Sequence variants of a nanobody against a bacterial UPF0033 protein

The target was a bacterial UPF0033 domain-containing protein: MEEKRYVLDLRGEPCPYPVVYSLQVLAELESGALLEILADCPQSFKSVPEEVVKAGYEMVEPPQKIGPTLRFLVRKP

The starting nanobody, numbered sequentially along its chain, was: EVQLVESGGGLVQPGRSLTLSCAASGSADDTHFMGWYRQAPGKQRELVAAIIDRATIYADSVKGRFTISRDNAKNSIYLQMNSLRPEDTALYYCARRDSGDTNRKYWGQGTQVTVSS

Computed backbone of the complex, before any changes:
């Protein structure tokens, strides 16, 4: 099972755009893809995981805070 | 109708660089997505890099080596490919999706990149 991995850097984007762009990118990716998302809008820590799960995507790891950076790892089934 | 024309492909040795260009022509709505895909023989087409509004995405395998950029005045995007490897060999396609009520994605015909000794 070889999964293609992508990086989406949304640091500097105000809320709610990290959620919006994450969903738009995931729609463009192939099944089985992994997407690493970086953001720094604080509401994204909750809203990105909630909305990607609602859309049917999978959180591979718990969301992380790395200084001001919020990091998410999402799989497109 | 928007037309996309790719250029800049070629045969290069491993470790060398190429710059791909994609020019859009015709009237178009606001651009939402412009990006580069590639397809090697016998493999599925895969996203390499894209600009989505203000965000930039890269395949992990090319991050640090490839850089996508946009020139709004020329309605063009570019892919700077450094440190090319044989596994980067593929037909490279430019793709565009406009905003608004259409989900239509426009594709170019592709430009071949071959990385071989």
């Amino acid at each position: 099972m070889e999964e293609k991995r992508y990086v989406l850097d949304l640091r500097g984007e105000p809320c709610p755009y990290p959620v919006v762009y994450s969903l738009q990118v995931l729609a463009e990716l192939e099944s089985g893809a992994l997407l690493e998302i970086l953001a720094d809008c604080p509401q994204s820590f909750k809203s990105v995981p909630e909305e990607v799960v609602k859309a049917g995507y999978e959180m591979v790891e718990p969301p992380q805070k790395i200084g001001p950076t919020l990091r998410f790892l999402v799989r497109k089934p | 109708e928007v037309q996309l024309v790719e250029s800049g492909g070629g045969l290069v040795q491993p470790g060398r660089s190429l710059t791909l260009s994609c020019a859009a022509s015709g009237s178009a709505d606001d651009t939402h997505f412009m990006g580069w895909y590639r397809q090697a023989p016998g493999k599925q087409r895969e996203l390499v890099a894209a600009i989505i509004d203000r965000a930039t995405i890269y395949a992990d395998s090319v991050k640090g080596r490839f850089t996508i950029s946009r020139d709004n005045a020329k309605n063009s995007i570019y892919l700077q490919m450094n440190s090319l490897r044989p596994e980067d060999t593929a037909l490279y396609y430019c793709a565009r999706r406009d905003s608004g009520d259409t989900n239509r994605k426009y594709w170019g015909q592709g430009t071949q990149v071959t990385v071989s000794s």

All structures and binding effects described here were predicted by computation, and none was measured.

With Arg104Tyr, in CDR3, the binder's predicted grip on the target neither tightened nor loosened. Neither side chain made a lasting contact with the target, which probably explains the indifference. Elsewhere, binder Lys63 came away from target Val7 at no apparent cost. The starting design remained the template for the next swap.

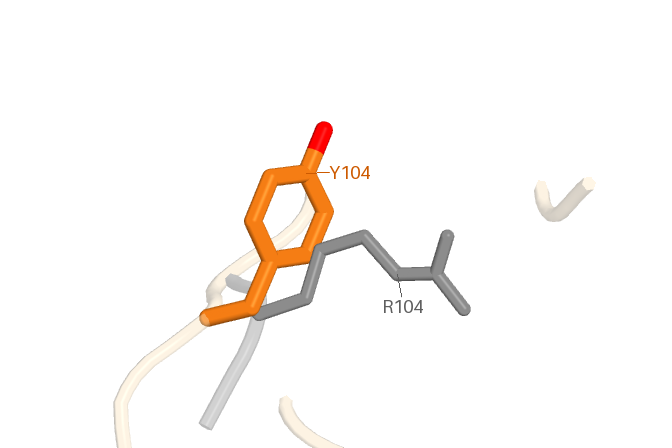
Arg104Tyr is shown with the old binder laid onto the new pose, the old side chain gray and the new one orange; target residues, blue in other close-ups, are too distant to be drawn. In every panel, a dashed line is a polar contact in that particular model; the text follows the consensus of the predictions, so the two can differ.

Ile57Met, in CDR2, made predicted binding stronger. Isoleucine had rested against the target's strand residues Tyr6 and Leu8 and its helix residue Val25. Methionine kept these and also reached target Leu29 and Leu35, so its longer, flexible chain seemed to fill the hydrophobic space between sheet and helix more completely. This variant became the template.

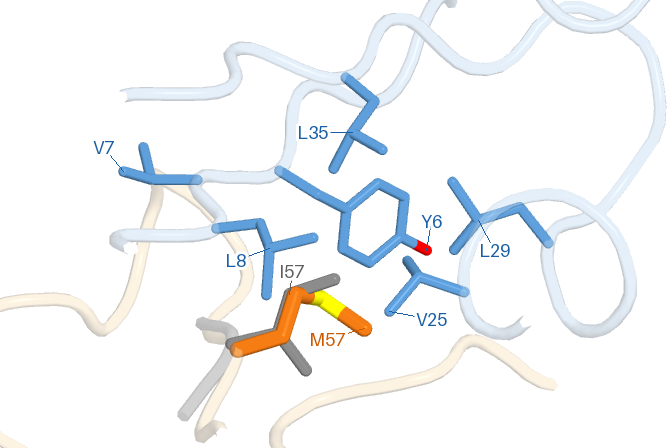
Ile57Met is shown among target Tyr6, Val7, Leu8, Val25, Leu29 and Leu35.

In terms of predicted binding, Lys105Asn in CDR3 was a step backward from the template. The lysine had formed a salt bridge with Glu28 on the target helix, whereas the shorter, uncharged asparagine found no stable partner. Losing that charge pair was the likely cost, and Lys105 stayed.

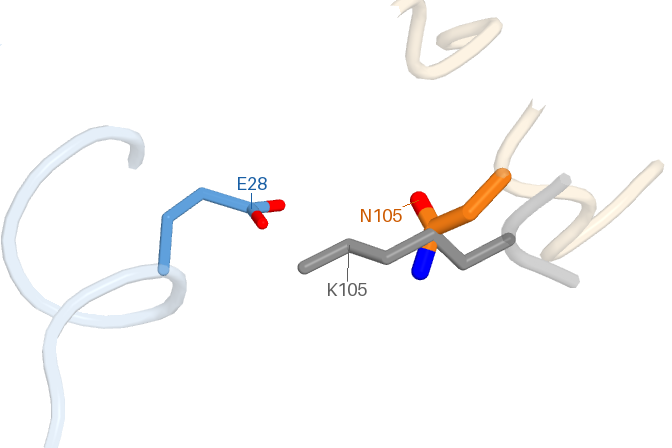
Lys105Asn is shown beside target Glu28.

After Phe33Gln, in CDR1, the computed affinity was much lower. Both side chains lay against target Glu28, so the contacts alone did not explain so large a drop. Perhaps the rigid ring supported this part of the interface in a way that a flexible amide could not. The template kept Phe33.

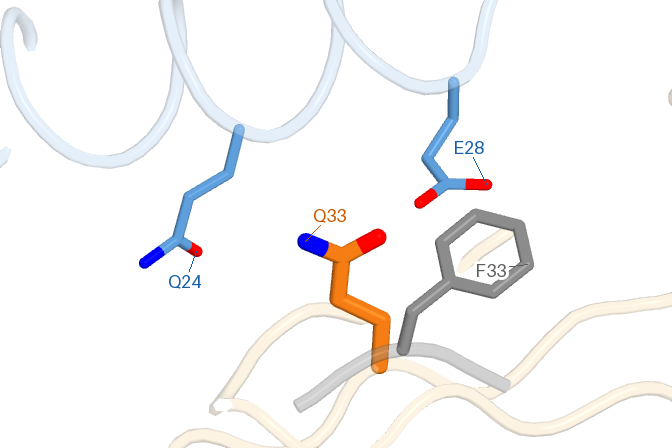
Phe33Gln is shown with target Gln24 and Glu28.

Phe33Asp and Met57Tyr, applied together, yielded a binder predicted to be about equivalent to the template. Aspartate gave up the phenylalanine's contact with target Glu28, as might be expected between like charges. Tyrosine held on to target Tyr6, Leu8 and Val25 and lost Leu29 and Leu35, but now touched Glu28 and hydrogen bonded to it. Binder Arg104 also replaced Lys105 in a salt bridge to that glutamate, while binder Arg97 fitted less closely against it. The gains and losses may have cancelled, and neither swap was kept.

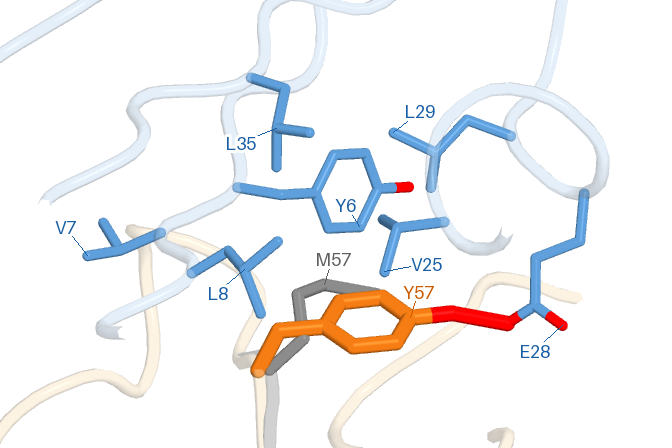
Met57Tyr is shown among target Tyr6, Leu8, Val25, Glu28, Leu29 and Leu35.

As far as predicted binding went, Phe33Trp with Lys105His was detrimental. The larger indole reached target Val25 as well as Glu28, while histidine replaced the lysine's salt bridge to Glu28 with a hydrogen bond. A penalty for losing the positive charge would agree with Lys105Asn, although this pair did not separate the two effects. The template was unchanged.

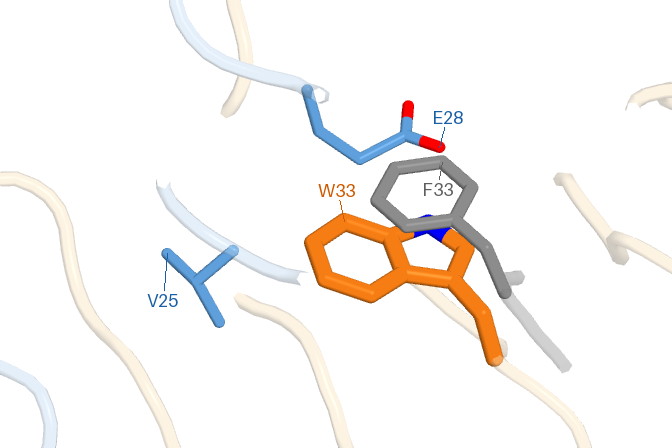
Phe33Trp is shown with target Val25 and Glu28.

The modelled grip of the Phe33Arg variant loosened. Where the ring had leaned on target Glu28, arginine formed a salt bridge with it. Binder Arg97 and Lys105 already paired with that glutamate, so another positive charge may have added too little to make up for the ring. The swap was dropped.

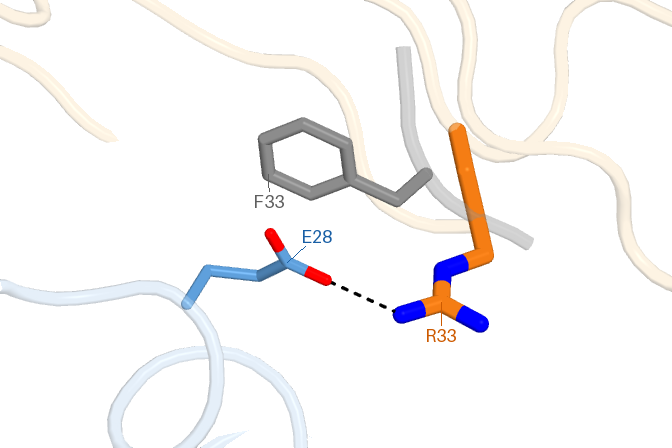
Phe33Arg is shown beside target Glu28.

Met57Tyr on its own made predicted binding essentially no different. The ring covered target Tyr6, Leu8, Val25 and Leu29, missing only Leu35 among methionine's partners, so the patch apparently accepted an aromatic residue too. This also implied that Phe33Asp had cost little alongside Tyr57. The template retained Met57.

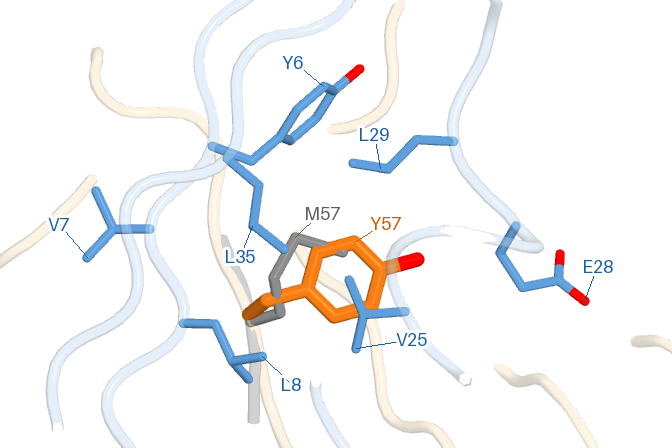
Met57Tyr is shown with target Tyr6, Val7, Leu8, Val25, Glu28, Leu29 and Leu35.

In terms of computed binding, the CDR2 pair Thr56Ile and Ala59Glu was a step down from the template. Binder residue 56 only grazed target Val7, Leu8 and Asp9 in either form, and residue 59 stayed against target Tyr6. The contacts thus offered no clear explanation, though confining a carboxylate beside that ring may have been unfavorable. Neither swap was carried forward.

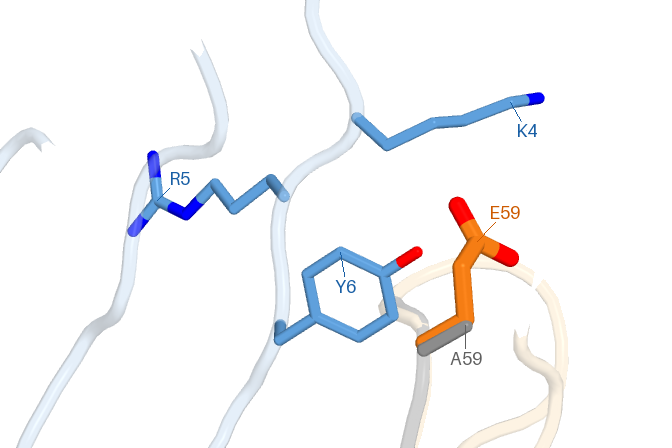
Ala59Glu is shown with target Lys4, Arg5 and Tyr6.

After Arg97His, in CDR3, the predicted affinity was lower. Histidine still lay against target Glu28, but offered a hydrogen bond where arginine had made a salt bridge. A new salt bridge between binder Asp60 and target Arg5 did not make up the difference. Since histidine is mostly neutral, this again suggested that Glu28 favored charged partners from CDR3, and Arg97 stayed.

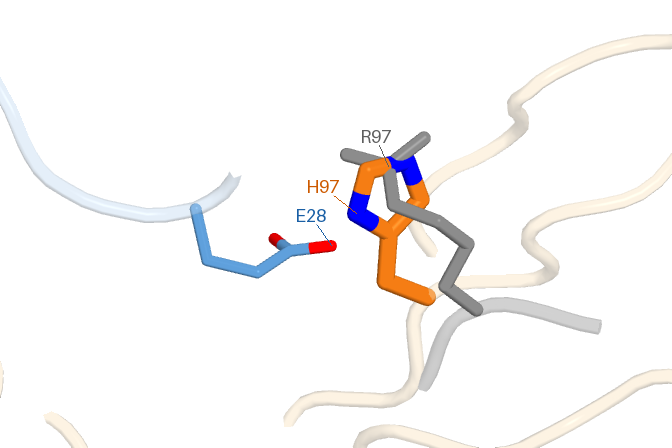
Arg97His is shown beside target Glu28.

Phe33Trp, Asn103Gly and Arg104Tyr, applied together, yielded a tighter binder in the prediction. Binder residue 33 left target Glu28 for a site further along the helix, where the indole met Tyr21 and Val25 and hydrogen bonded to Gln24. In CDR3, Tyr104 settled against target Glu28 and Gly103 brushed it, where neither predecessor had held a contact. Binder Ile52 shifted from target Gln24 and Val25 to Tyr21, and binder Asp53 gave up a hydrogen bond to Tyr21 to lie against the like-charged target Glu13.

Glycine's backbone freedom may have let both rings find their places, since neither had helped in its earlier setting, but no single swap could be credited. All three entered the template.

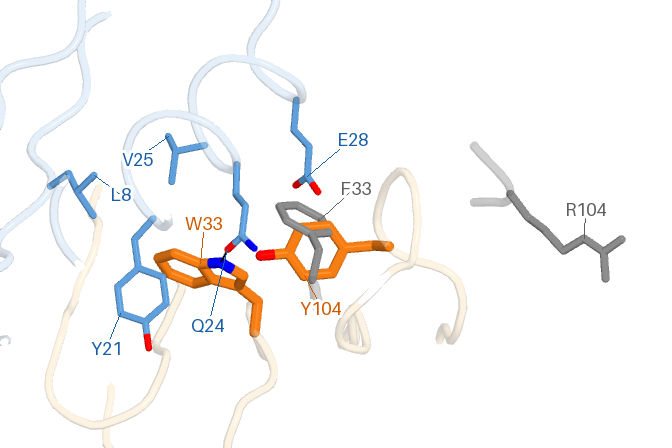
Phe33Trp and Arg104Tyr are shown with target Leu8, Tyr21, Gln24, Val25 and Glu28.

For predicted binding, Trp33Val was strongly detrimental. Valine touched only target Glu28, giving up the indole's contacts with Tyr21 and Val25 and its hydrogen bond to Gln24. The binder's CDR2 gained some contacts on the helix but lost others with target loop residues Leu10 and Glu13. The small side chain apparently could neither cover the helix nor hold the neighboring loop in position, so Trp33 stayed.

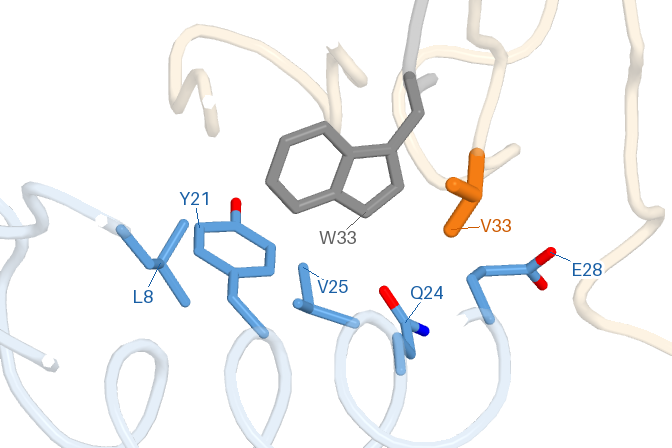
Trp33Val is shown with target Leu8, Tyr21, Gln24, Val25 and Glu28.

With Asp53Tyr and Ala59His, both in CDR2, the computed grip loosened greatly. Tyrosine removed the like-charge pairing with target Glu13 but scarcely reached that residue, while histidine lay against target Tyr6 as alanine had. Binder Arg54 and Ala55 lost their backbone hydrogen bonds to Glu13, and Ala55 left target Leu10. Added bulk at either position may have displaced CDR2 from the target loop, outweighing any relief of repulsion. Both swaps were dropped.

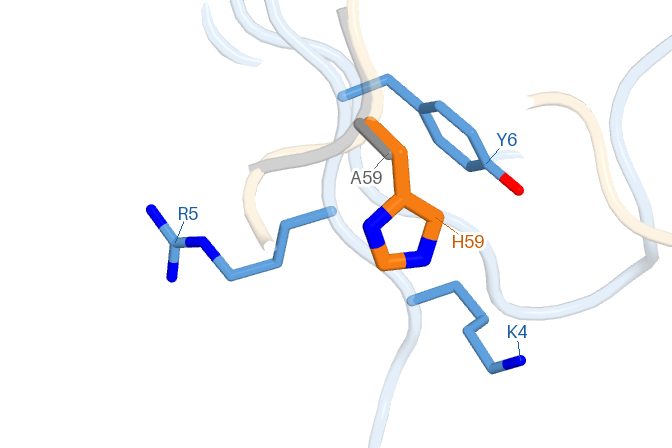
Ala59His is shown with target Lys4, Arg5 and Tyr6.

Met57Leu in CDR2, with Gly100Tyr in CDR3, made predicted binding stronger. Leucine kept target Leu8 and Val25 but let go of Tyr6 and Leu29, and binder residue 100 had no persistent contact before or after. Meanwhile, binder Trp33 came to rest against target Leu8 and Gln24. The shorter leucine may have made room for the indole, or the tyrosine may have stiffened CDR3, but neither was tested alone. This variant became the template.

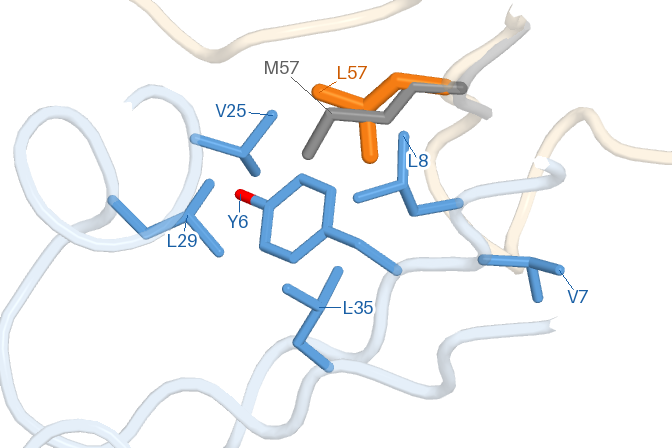
Met57Leu is shown among target Tyr6, Val7, Leu8, Val25, Leu29 and Leu35.

In terms of modelled binding, Trp33His with Arg54Gln was a long step backward. The smaller histidine held none of the indole's contacts with target Leu8, Tyr21, Gln24 and Val25. In CDR2, glutamine preserved the backbone hydrogen bond to target Glu13 but lost arginine's close fit along Gly12 and Glu13. Binder Arg97 and Gly103 also lost hydrogen bonds to the helix. Removing the indole was a plausible cause, given Trp33Val, though either swap could have contributed. Neither was kept.

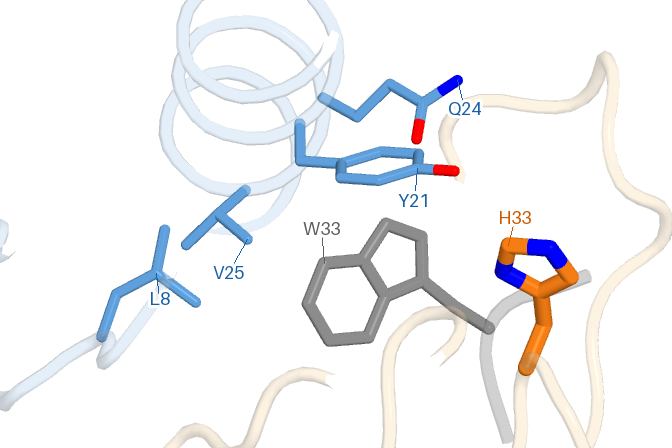
Trp33His is shown with target Leu8, Tyr21, Gln24 and Val25.

After Thr56Phe and Tyr104Asn, the expected affinity was much lower. Binder Thr56 had made a backbone-to-backbone hydrogen bond with target Asp9, whereas phenylalanine only skimmed that strand. Asparagine lost the tyrosine's contact with target Glu28. Binder Trp33 also slid toward Glu28, leaving target Leu8 and Tyr21 and breaking its hydrogen bond to Gln24. Either the disturbed strand pairing or the vacated space on the helix could have unseated it, and the template stood.

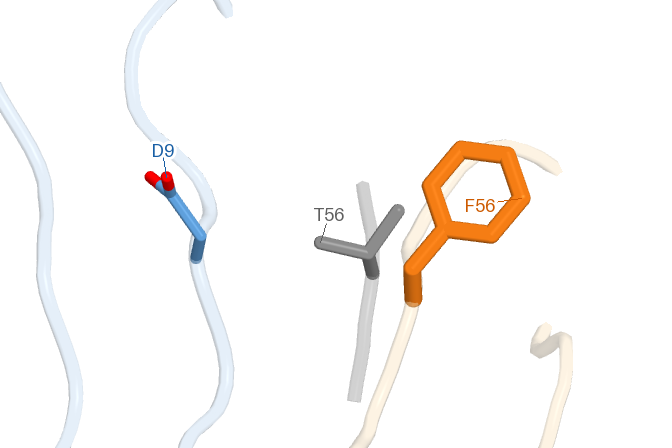
Thr56Phe is shown beside target Asp9.

Ala55Asn and Ala59Trp, applied to CDR2, yielded a binder predicted to be looser. Asparagine kept alanine's contacts with target Leu10 and Glu13 and still hydrogen bonded to the latter, while tryptophan added target Lys4 to the existing Tyr6 contact. Little seemed lost locally, but binder Trp33 again slipped from target Leu8 and Tyr21 toward Glu28 and lost its bond to Gln24. Larger residues at these close approaches may have shifted the binder's seating. Both alanines stayed.

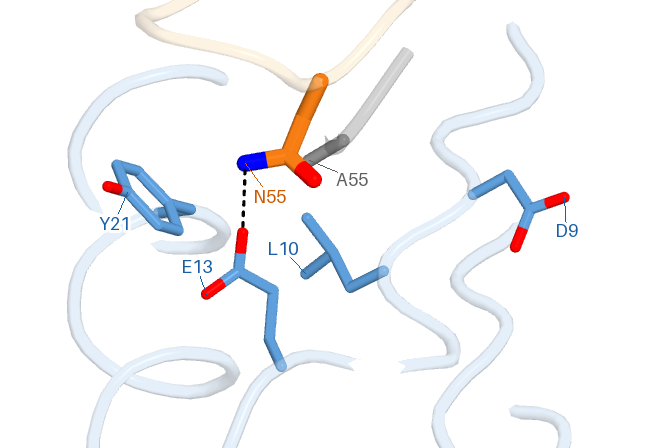
Ala55Asn is shown with target Asp9, Leu10, Glu13 and Tyr21.

As far as computed binding went, the combination of Trp33Val, Ile52Phe and Thr102Tyr was detrimental. Valine lost all of the indole's contacts. In CDR2, however, Phe52 covered target Leu8 and Val25 as well as the Tyr21 that isoleucine had touched. In CDR3, Tyr102 met target Gln24 and Ala27, where threonine had only grazed Glu28. The new rings may have partly stood in for tryptophan, since the loss was milder than with Trp33Val alone on the earlier template. None of the swaps was retained.

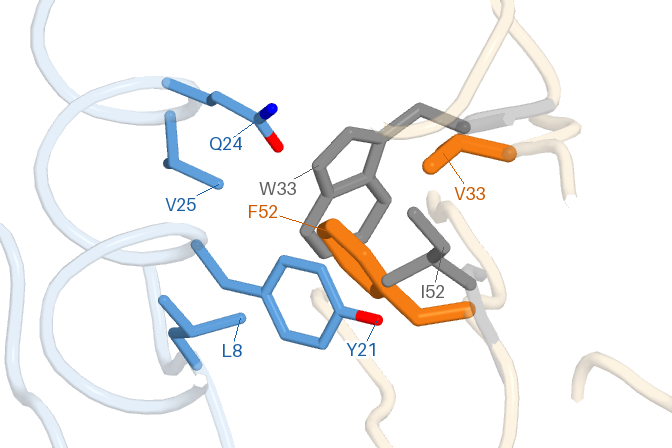
Ile52Phe and Trp33Val are shown with target Leu8, Tyr21, Gln24 and Val25.

The predicted grip of the Trp33Asn variant loosened sharply. Asparagine made no lasting contact where the indole had spanned target Leu8, Tyr21, Gln24 and Val25. Binder Ile52 drifted from target Tyr21 to Val25, and binder Asp53 from target Glu13 to Tyr21. An amide can donate a hydrogen bond, but it presumably lacked the reach and nonpolar surface for this site. The template kept Trp33.

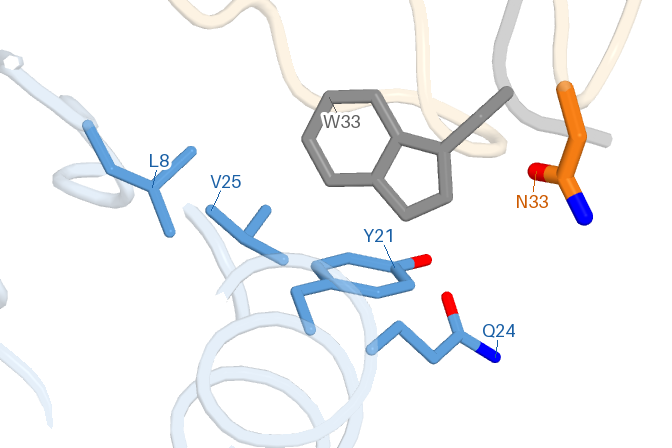
Trp33Asn is shown with target Leu8, Tyr21, Gln24 and Val25.

The best design overall was the template established by Met57Leu and Gly100Tyr. It differed from the start by Phe33Trp, Ile57Leu, Gly100Tyr, Asn103Gly and Arg104Tyr, and was predicted to bind far better, with a confidently modelled interface.

Its sequence was: EVQLVESGGGLVQPGRSLTLSCAASGSADDTHWMGWYRQAPGKQRELVAAIIDRATLYADSVKGRFTISRDNAKNSIYLQMNSLRPEDTALYYCARRDSYDTGYKYWGQGTQVTVSS

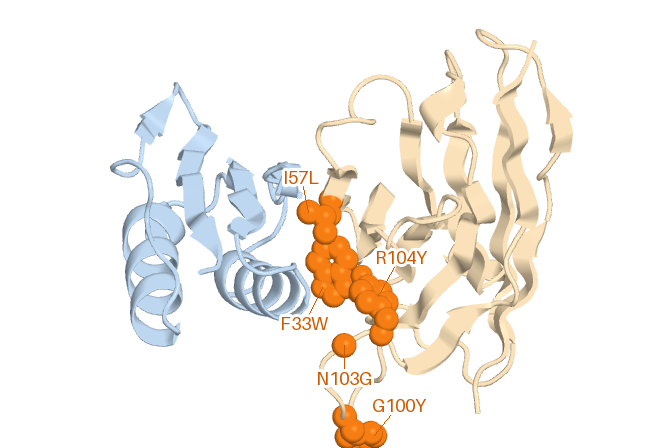
The whole final complex is shown with the target pale blue, the binder pale orange and the side chains that differ from the start as orange spheres.

Taken together, the predictions favored a binder that paired with the target's strand and filled the hydrophobic space between that strand and the helix. Binder Thr56, Tyr58 and Asp60 made backbone hydrogen bonds with target Asp9, Val7 and Arg5, supported by binder framework residues Glu46, Leu47 and Lys63 against target Lys4, Tyr6 and Val7. Binder Arg54 and Ala55 held the target loop around Glu13. Binder position 57 suited a hydrophobic side chain, with methionine or tyrosine serving alongside Phe33, and leucine alongside Trp33 in the best design. The clearest preference was for tryptophan at 33 once Gly103 and Tyr104 were present, covering target Leu8, Tyr21 and Val25 and hydrogen bonding to Gln24.

Around target Glu28, the predictions favored positive charge from binder Arg97 and, at least in the earlier arrangement, Lys105, with Gly103 and Tyr104 adding contacts in the best design. They argued against neutralizing those charges and against small or polar residues at binder position 33, although aspartate there was tolerated together with Tyr57. Larger residues at binder positions 53, 55, 56 and 59 also looked best avoided, with the caution that these were only ever tested in pairs of swaps.